# Building a minibinder against PemK

## The problem this site poses

The target is growth inhibitor PemK from a Parcubacteria bacterium; PemK proteins are best known as the toxins of bacterial toxin–antitoxin pairs, which cut RNA. The patch used here is mixed. Its strands and loops offer nonpolar side chains and exposed backbone, with lysines among them, while a neighboring helix adds a methionine and two acidic residues. A binder has to cover the greasy parts, satisfy the backbone and keep its charges in the right places, all at once.

Target sequence: MRKAVNVPNEQDFAMWNNQKINIHSHITRNFYKVREIRWCALGVNIRYEQNGKGGTHQRPVIIFRGFSKEVCWILPLTTSIKKNPYHKLIGVVEGKVSYVILSQIRLIDTKRLNTKIGIISEDMFNEIRKAIRDLI

The binder is a 65-residue helical minibinder. Starting sequence: MPEPTEEELFERFQRMGEQAAEAAKSGRVSPNLALARGYRDNPDLRRLFTAEEAALLLRILRRAQ

This is the structural model for those sequences.
Amino acid sequence: MRKAVNVPNEQDFAMWNNQKINIHSHITRNFYKVREIRWCALGVNIRYEQNGKGGTHQRPVIIFRGFSKEVCWILPLTTSIKKNPYHKLIGVVEGKVSYVILSQIRLIDTKRLNTKIGIISEDMFNEIRKAIRDLI
Amino acid sequence: MPEPTEEELFERFQRMGEQAAEAAKSGRVSPNLALARGYRDNPDLRRLFTAEEAALLLRILRRAQ
């Protein structure tokens, strides 16, 4: 039996579509800085693409590179211990041992960004930067 | 004595992370230093870590010396 992953159903997609419309239309945009860990409305995505969790479809992310007030690259976090060559241990986030998912780097509009959780240390961020570069 | 399953080791590791976060609220130690000390003090958890992850935790310990 395949190990269970929360697979979005039709209702999850429908709810996310409404939330996405609201995010798109919202006039407020939060400032962000590189190395911040933020809640992010990743939403409901396709198959193995990383999803947000729960009814708000949010997941912690690291802001990896900023391009403008509106656009940045992020890396999602996970607490799954599953062996994966693209998961890198980053330490404790929100009281849980957390990994960054290097293979799921993603462009987002910064309207998806919500509450600041913290900021990752320069040393750890440099390790992540090296790990991303080694993938290329 | 039966060996812990990977699930039991994972739960212990997550509990260790929770304890590290709680300890850090005092401001005396960072959560990641507390986590690295937990790794050092619990050798049966080491099989959950890659060599790269272990090296990261050991670097954190060395820098605190």

Every structure and every binding outcome on this page comes from a prediction model, not from an experiment.

In the starting design, binder helix 1 places Phe10 on target Ile81, and Phe13 and Gln14 on target Val97. In helix 2, Leu35 covers target Gly91, Val92 and Val97, while the Asn32 side chain hydrogen-bonds to the backbone of Val92. Phe49, Glu53 and Leu57 gather around target Leu89, and Leu56 covers target Met124. Charge pairs complete the interface: binder Glu52 with target Lys88, Arg59 with target Glu127, and Arg63 with target Asp123. This design is the first current lead.

## E18D/L35A

This mutant shortens an acidic residue in helix 1 and trims a leucine in helix 2. Glu18 only grazes target Gly95, whereas Leu35 covers target Gly91, Val92 and Val97.

If E18D/L35A is engineered into this binder, the target is predicted to find it a looser partner. The current lead stays. Neither new residue can be placed with confidence. Alanine offers less nonpolar surface than leucine, which may contribute, but the pair cannot show which mutation does the harm.

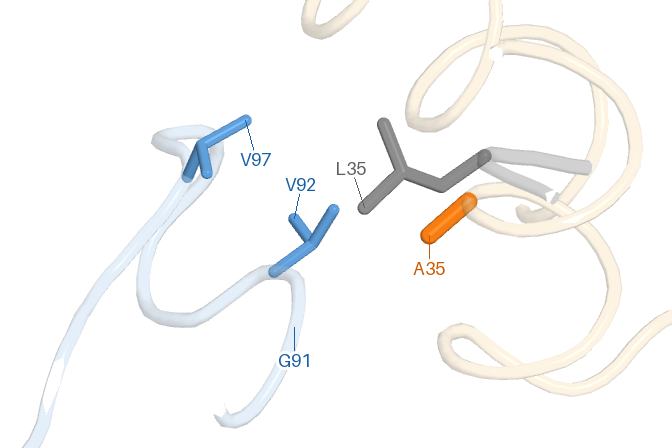
L35A, with the old side chain in gray, the new one in orange and target Gly91, Val92 and Val97 in blue, laid onto the earlier design's pose. Here and below, any dashes link polar atoms that lie close in one sampled model; the text goes by what most predictions agree on, which may be fewer bonds.

## F13D/A21Y

Both mutations sit in helix 1. Phe13 rests on target Val97, and Ala21 lightly touches target Val92 and Gly95. The mutant puts a negative charge at the first position and a large aromatic ring at the second.

When introduced into this binder, F13D/A21Y is predicted to impair binding to the target, so the current lead is kept. The model is unsure where either new side chain goes. A charged aspartate is a poor match for nonpolar Val97, a likely part of the problem, though the bulk of Tyr21 could matter just as much.

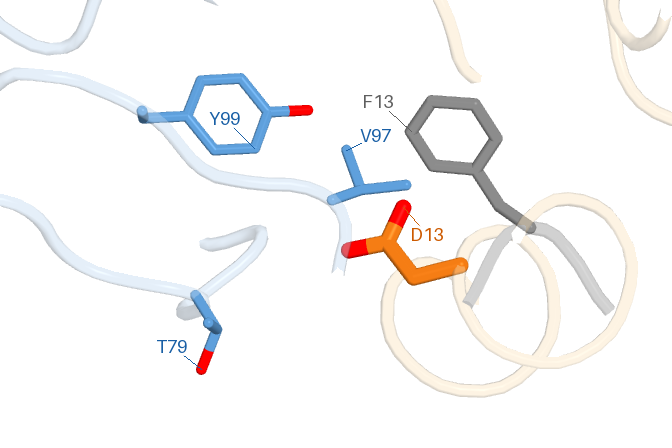
F13D laid onto the earlier design's pose, with target Thr79, Val97 and Tyr99.

## L35W

Here Leu35 changes alone, to the largest aromatic side chain. The leucine covers target Gly91, Val92 and Val97.

Helix 2 mutation L35W in the binder is predicted to weaken binding to the target, and the current lead remains in place. Trp35 has no reliable modelled position. It stays nonpolar, so size is the likelier objection: the space that leucine fills may not admit a much bulkier ring system.

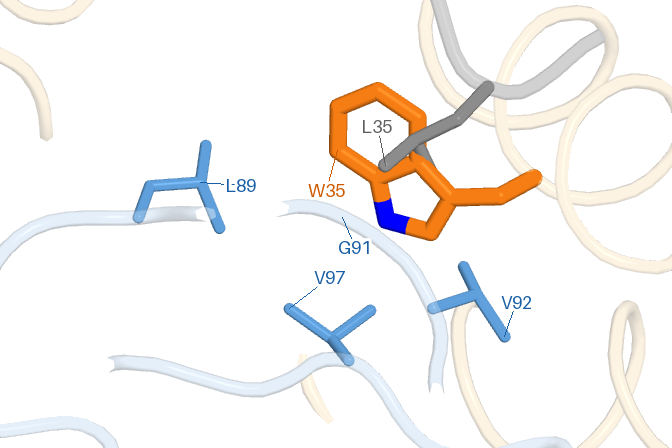
L35W, with target Leu89, Gly91, Val92 and Val97.

## F13L

This mutant returns to Phe13, the helix 1 residue on target Val97, and swaps its aromatic ring for a smaller, branched nonpolar side chain.

The F13L variant of this binder is predicted to be a stronger binder than the running best, and it becomes the current lead. Leu13 still covers target Val97, while the salt bridge between binder Glu52 and target Lys88 disappears. The listed contacts therefore do not explain the gain. A leucine may simply suit the space beside a valine better than a phenylalanine does.

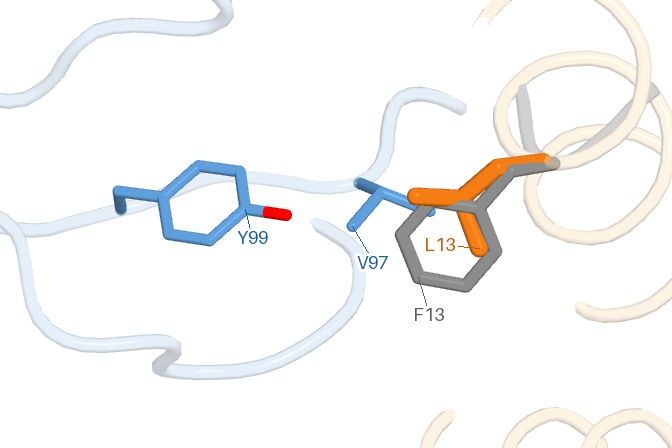
F13L, with target Val97 and Tyr99.

## Q14V

Gln14, next along helix 1, does two jobs: its side chain hydrogen-bonds to the backbone of target Val97 and also lies against that residue. The mutation replaces it with a smaller, purely nonpolar side chain.

If Q14V is engineered into this binder, the target is predicted to find it a far looser partner. The current lead, with Leu13, is unchanged. Val14 cannot be placed with confidence. Its side chain cannot form the hydrogen bond, which probably accounts for much of the loss.

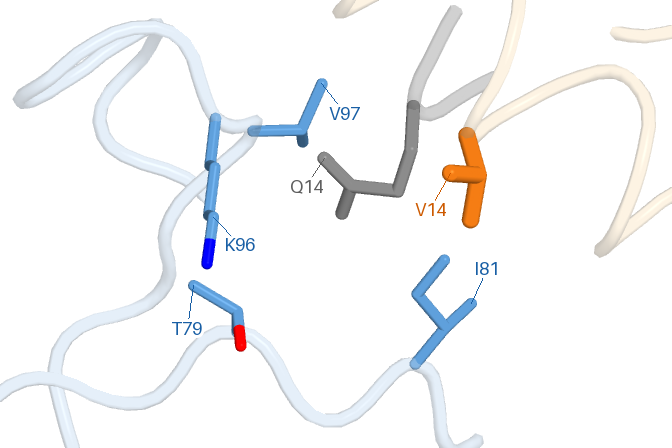
Q14V, with target Thr79, Ile81, Lys96 and Val97.

## Q14R

The same glutamine, with the same hydrogen bond and packing at target Val97, now gives way to a longer, positively charged side chain.

When introduced into this binder, Q14R is predicted to impair binding to the target, and the current lead stays. The model gives no dependable position for Arg14. Arginine can form hydrogen bonds, so that ability alone does not seem to be enough here; its extra length and charge are the likely liabilities.

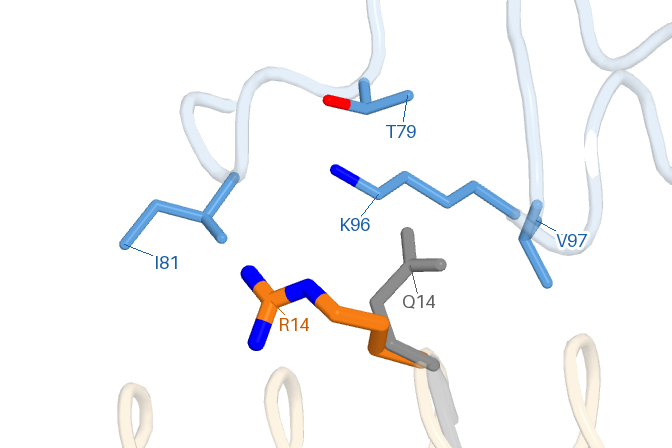
Q14R laid onto the earlier design's pose, with target Thr79, Ile81, Lys96 and Val97.

## L35Y

Attention goes back to Leu35 in helix 2, which in the current lead covers target Gly91 and Val92. The mutation brings in an aromatic ring carrying a hydroxyl group.

Helix 2 mutation L35Y in the binder is predicted to weaken binding to the target by a wide margin, and the current lead is retained. Tyr35 has no settled placement. Like tryptophan, it is bulkier than leucine, and it adds a polar group where the neighboring valine offers only nonpolar surface.

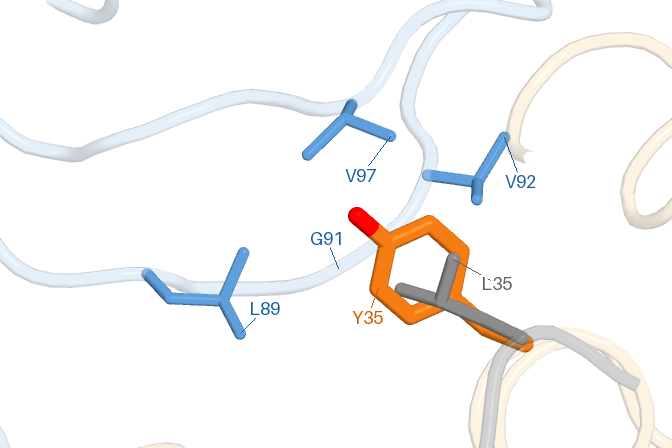
L35Y laid onto the earlier design's pose, with target Leu89, Gly91, Val92 and Val97.

## G38A

Gly38 lies further along helix 2 and has no steady contact with the target. The mutation adds a single methyl group.

The G38A variant of this binder is predicted to be about the same as the running best in binding, so the current lead stays as it is. Ala38 makes no steady contact either. Elsewhere, binder Glu52 regains its salt bridge with target Lys88, while Glu53 loses a hydrogen bond to the backbone of target Leu89. A small change away from the target would be expected to matter little.

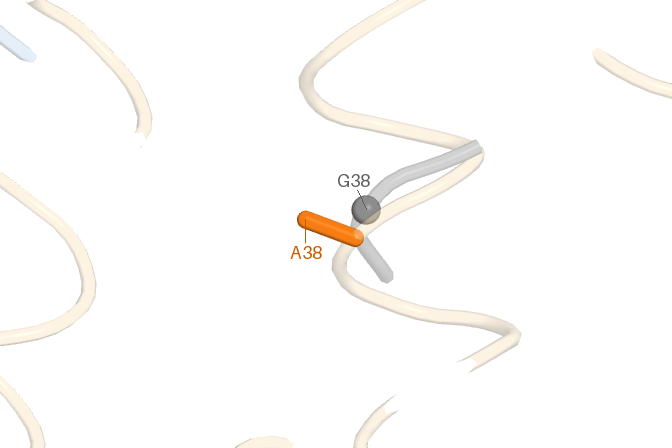
G38A, where no target residue is close enough to be drawn.

## P31L/R63A

This mutant joins two distant positions. Pro31, in helix 2, brushes target Val92 and becomes a larger leucine. Arg63, in helix 4, forms a salt bridge with target Asp123 and becomes an uncharged alanine.

If P31L/R63A is engineered into this binder, the target is predicted to find it a looser partner, and the current lead carries on. Leu31 does pack against target Val92, but Ala63 has no steady contact. The Asn32 hydrogen bond to the Val92 backbone and the Leu57 contact with target Leu89 also go. Losing a charge pair is a plausible cost, though the two mutations cannot be separated.

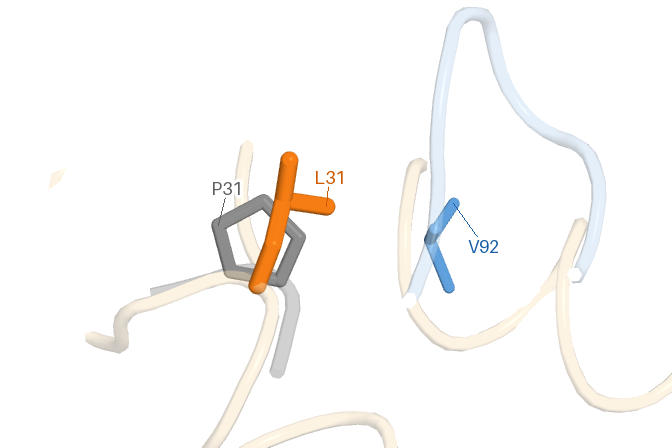
P31L, with target Val92.

## Q14L

Gln14 is tested again, still bonded to the backbone of target Val97 and packed on that residue. Leucine is close to glutamine in size but has no polar group.

When introduced into this binder, Q14L is predicted to impair binding to the target severely. The current lead does not change. Leu14 has no trustworthy position in the model. Because the size is similar, the missing hydrogen bond is the more likely cause, in line with the valine mutant.

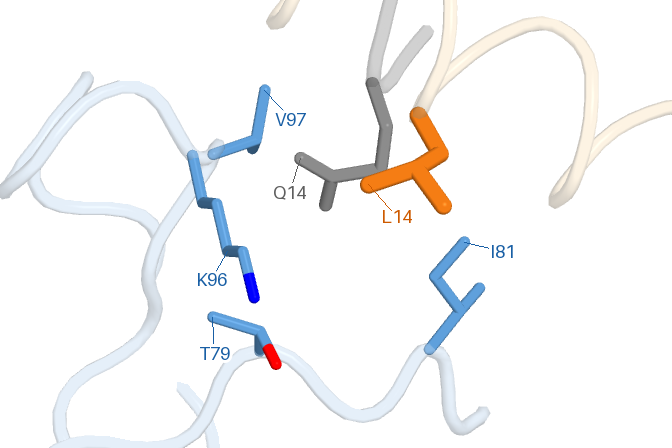
Q14L, with target Thr79, Ile81, Lys96 and Val97.

## Q14E

Glutamate has nearly the same shape as Gln14 but carries a negative charge. The glutamine's contacts are as before: a side-chain hydrogen bond to the Val97 backbone, and packing on Val97.

Helix 1 mutation Q14E in the binder is predicted to weaken binding to the target greatly, leaving the current lead in place. Glu14 is not confidently placed. With size almost constant, the swap of a neutral amide for a charged group is the probable cause.

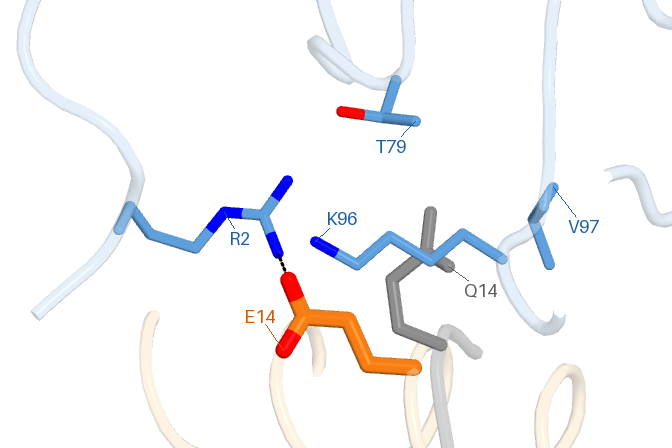
Q14E, with target Arg2, Thr79, Lys96 and Val97.

## E18D

This mutation appeared earlier beside L35A and is now tested alone. In the current lead, the backbone of Glu18 hydrogen-bonds to the backbone of target Gly95. Aspartate keeps the charge on a shorter side chain.

The E18D variant of this binder is predicted to be a weaker binder than the running best, which therefore stays. Asp18 has no confident placement. Since the known bond runs through the backbone, the contacts do not say why a shorter side chain should hurt.

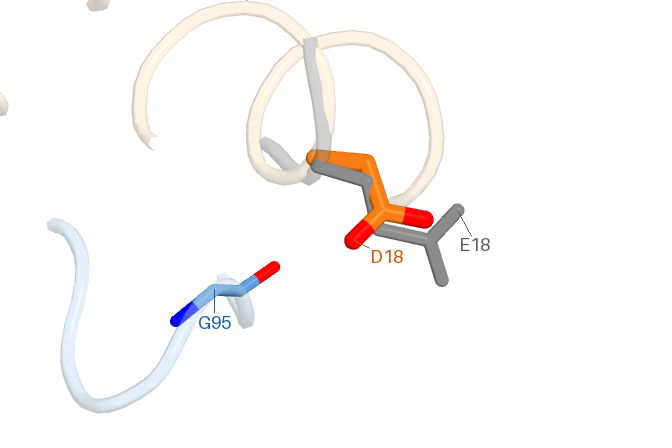
E18D, with target Gly95.

## P31A

Pro31 is back, this time alone. It brushes target Val92 from helix 2, and the mutation replaces it with a small nonpolar residue.

If P31A is engineered into this binder, the target is predicted to find it a tighter partner, and the mutant becomes the current lead. Ala31 now packs against target Val92. A small nonpolar side chain suits a valine, which may explain the gain. Leu31 reached the same valine, but it was only tried together with the loss of Arg63.

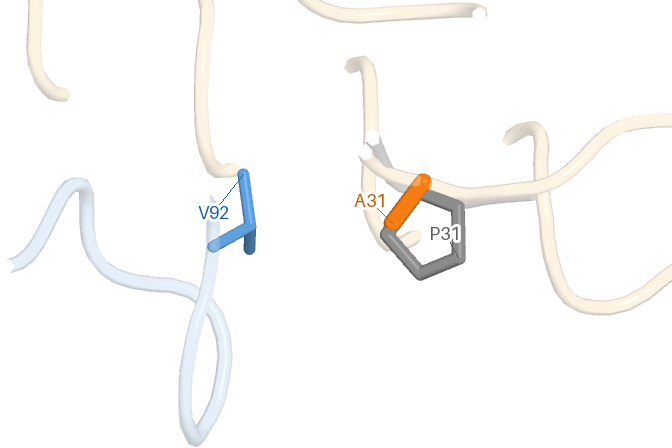
P31A, with target Val92.

## L56T

Leu56 sits in helix 4 and packs on target Met124 and Glu127. Threonine is smaller and carries a hydroxyl group.

When introduced into this binder, L56T is predicted to improve binding to the target by a large margin, and it becomes the current lead. Thr56 makes only light contact with target Lys88, Leu89, Met124 and Glu127. Elsewhere, Asn32 now packs on target Gly91 and Arg63 on target Asp123, while Arg59 comes near the like-charged Lys88 and Glu53 loses its hydrogen bond to the Leu89 backbone. A small, partly polar side chain may suit these mixed surroundings, but the contacts do not account for so large a gain.

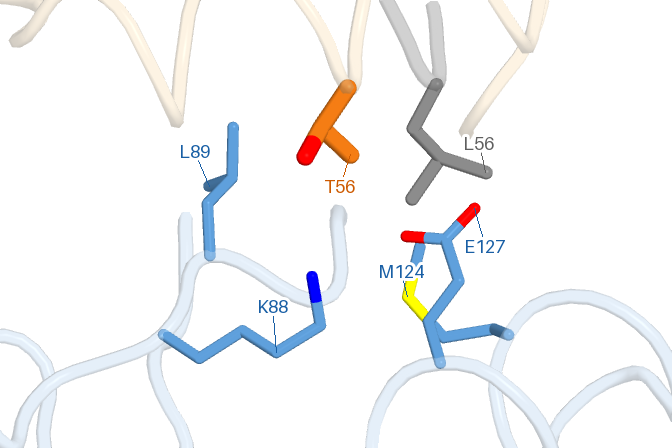
L56T, with target Lys88, Leu89, Met124 and Glu127.

## E18R/R28K

Glu18 in helix 1, whose backbone bonds to that of target Gly95, has its charge reversed. Arg28, in a loop without steady target contact, becomes lysine and keeps its positive charge.

Helix 1 and loop mutations E18R/R28K in the binder are predicted to strengthen binding to the target, and this mutant becomes the current lead. Arg18 only skims Gly95, and Lys28 still has no steady contact. The new contacts arise elsewhere: Phe10 on target Thr79, Leu13 on Tyr99 and Arg59 on Glu127. These may help, but how the mutations lead to them is unclear, and neither can claim the credit.

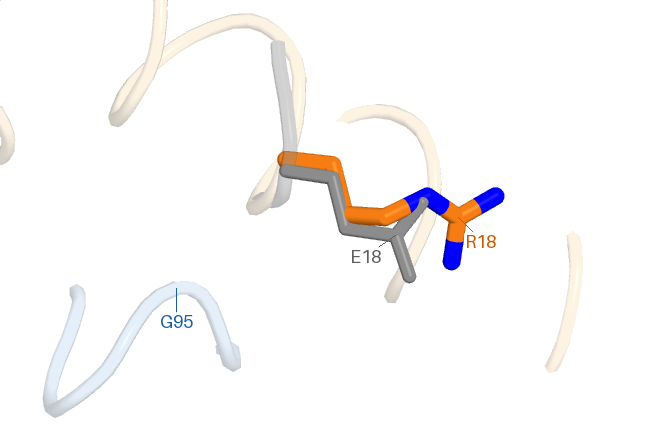
E18R, with target Gly95.

## E6F

Glu6, near the start of helix 1, packs on target Ile81. The mutation replaces its charged chain with an aromatic ring.

The E6F variant of this binder is predicted to be a weaker binder than the running best, which is retained. Phe6 still packs on Ile81, and the backbone of Arg18 regains its bond with that of target Gly95. However, Phe10 loses target Thr79 and Leu13 loses target Tyr99. The bulkier ring may disturb its neighbors' packing.

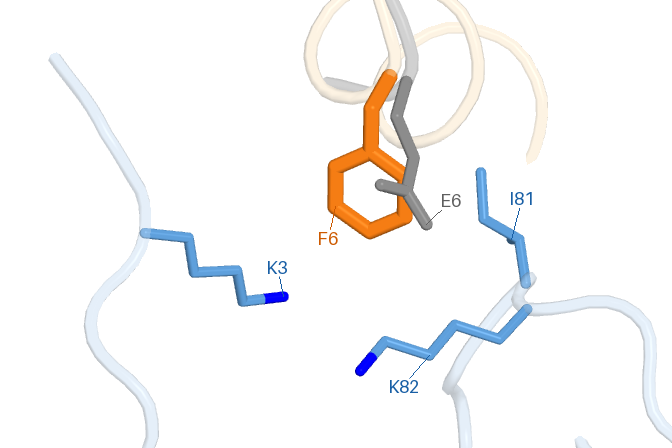
E6F, with target Lys3, Ile81 and Lys82.

## G17N

Gly17, in helix 1, lightly touches target Val92, Gly95 and Val97. Asparagine adds a polar side chain where there was none.

If G17N is engineered into this binder, the target is predicted to find it a far looser partner, and the current lead stands. Asn17 cannot be placed reliably. There may be no room for a side chain this close to the target.

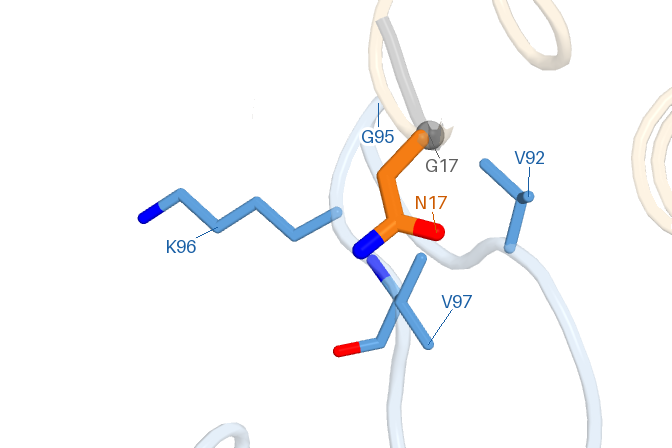
G17N laid onto the earlier design's pose, with target Val92, Gly95, Lys96 and Val97.

## The final design

The overall best is the E18R/R28K mutant, which also carries F13L, P31A and L56T. It is predicted to bind far better than the starting design, with a confidently modelled interface.

Final sequence: MPEPTEEELFERLQRMGRQAAEAAKSGKVSANLALARGYRDNPDLRRLFTAEEAATLLRILRRAQ

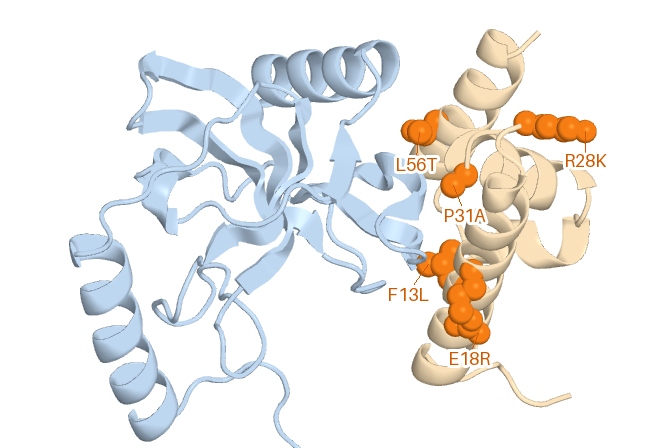
The whole final complex, with the target in pale blue, the binder in pale orange and the side chains that differ from the start as orange spheres.

## What this target wants from a binder

The predictions favor a close nonpolar fit around target Val92 and Val97. Position 35 favors leucine: tryptophan and tyrosine both fare worse alone, and alanine does so alongside E18D. Position 13 favors leucine over phenylalanine, and aspartate fails there in a pair. At position 31, a small alanine beats proline, while leucine has no clean test.

Position 14 gives the most consistent lesson. It needs glutamine, which is neutral, polar and able to bond to the Val97 backbone while packing on that residue. Valine, leucine, arginine and glutamate are all predicted to be worse. Nearby, position 17 favors glycine over asparagine, the only alternative tried.

Around target Ile81 and Leu89, the final model relies on Glu6 and Phe10 for the first and on Phe49, Glu53 and Leu57 for the second. Of these, only Glu6 is tested, and phenylalanine does not improve on it. Asn32 serves the backbone of target Ile90 and Val92 with its side chain, and is worth keeping though never mutated.

Beside the target's acidic helix, threonine is strongly favored over leucine at position 56, and arginines at 59 and 63 supply matching positive charge. Removing Arg63 coincides with a loss, but only together with P31L. Position 18 disfavors aspartate and tolerates arginine, whose own benefit is not separated from that of R28K.

What to avoid, on these predictions, is extra bulk at positions 17 and 35, charge at position 14, and the assumption that more contact always means tighter binding: the largest single gain comes from a smaller side chain with a lighter touch.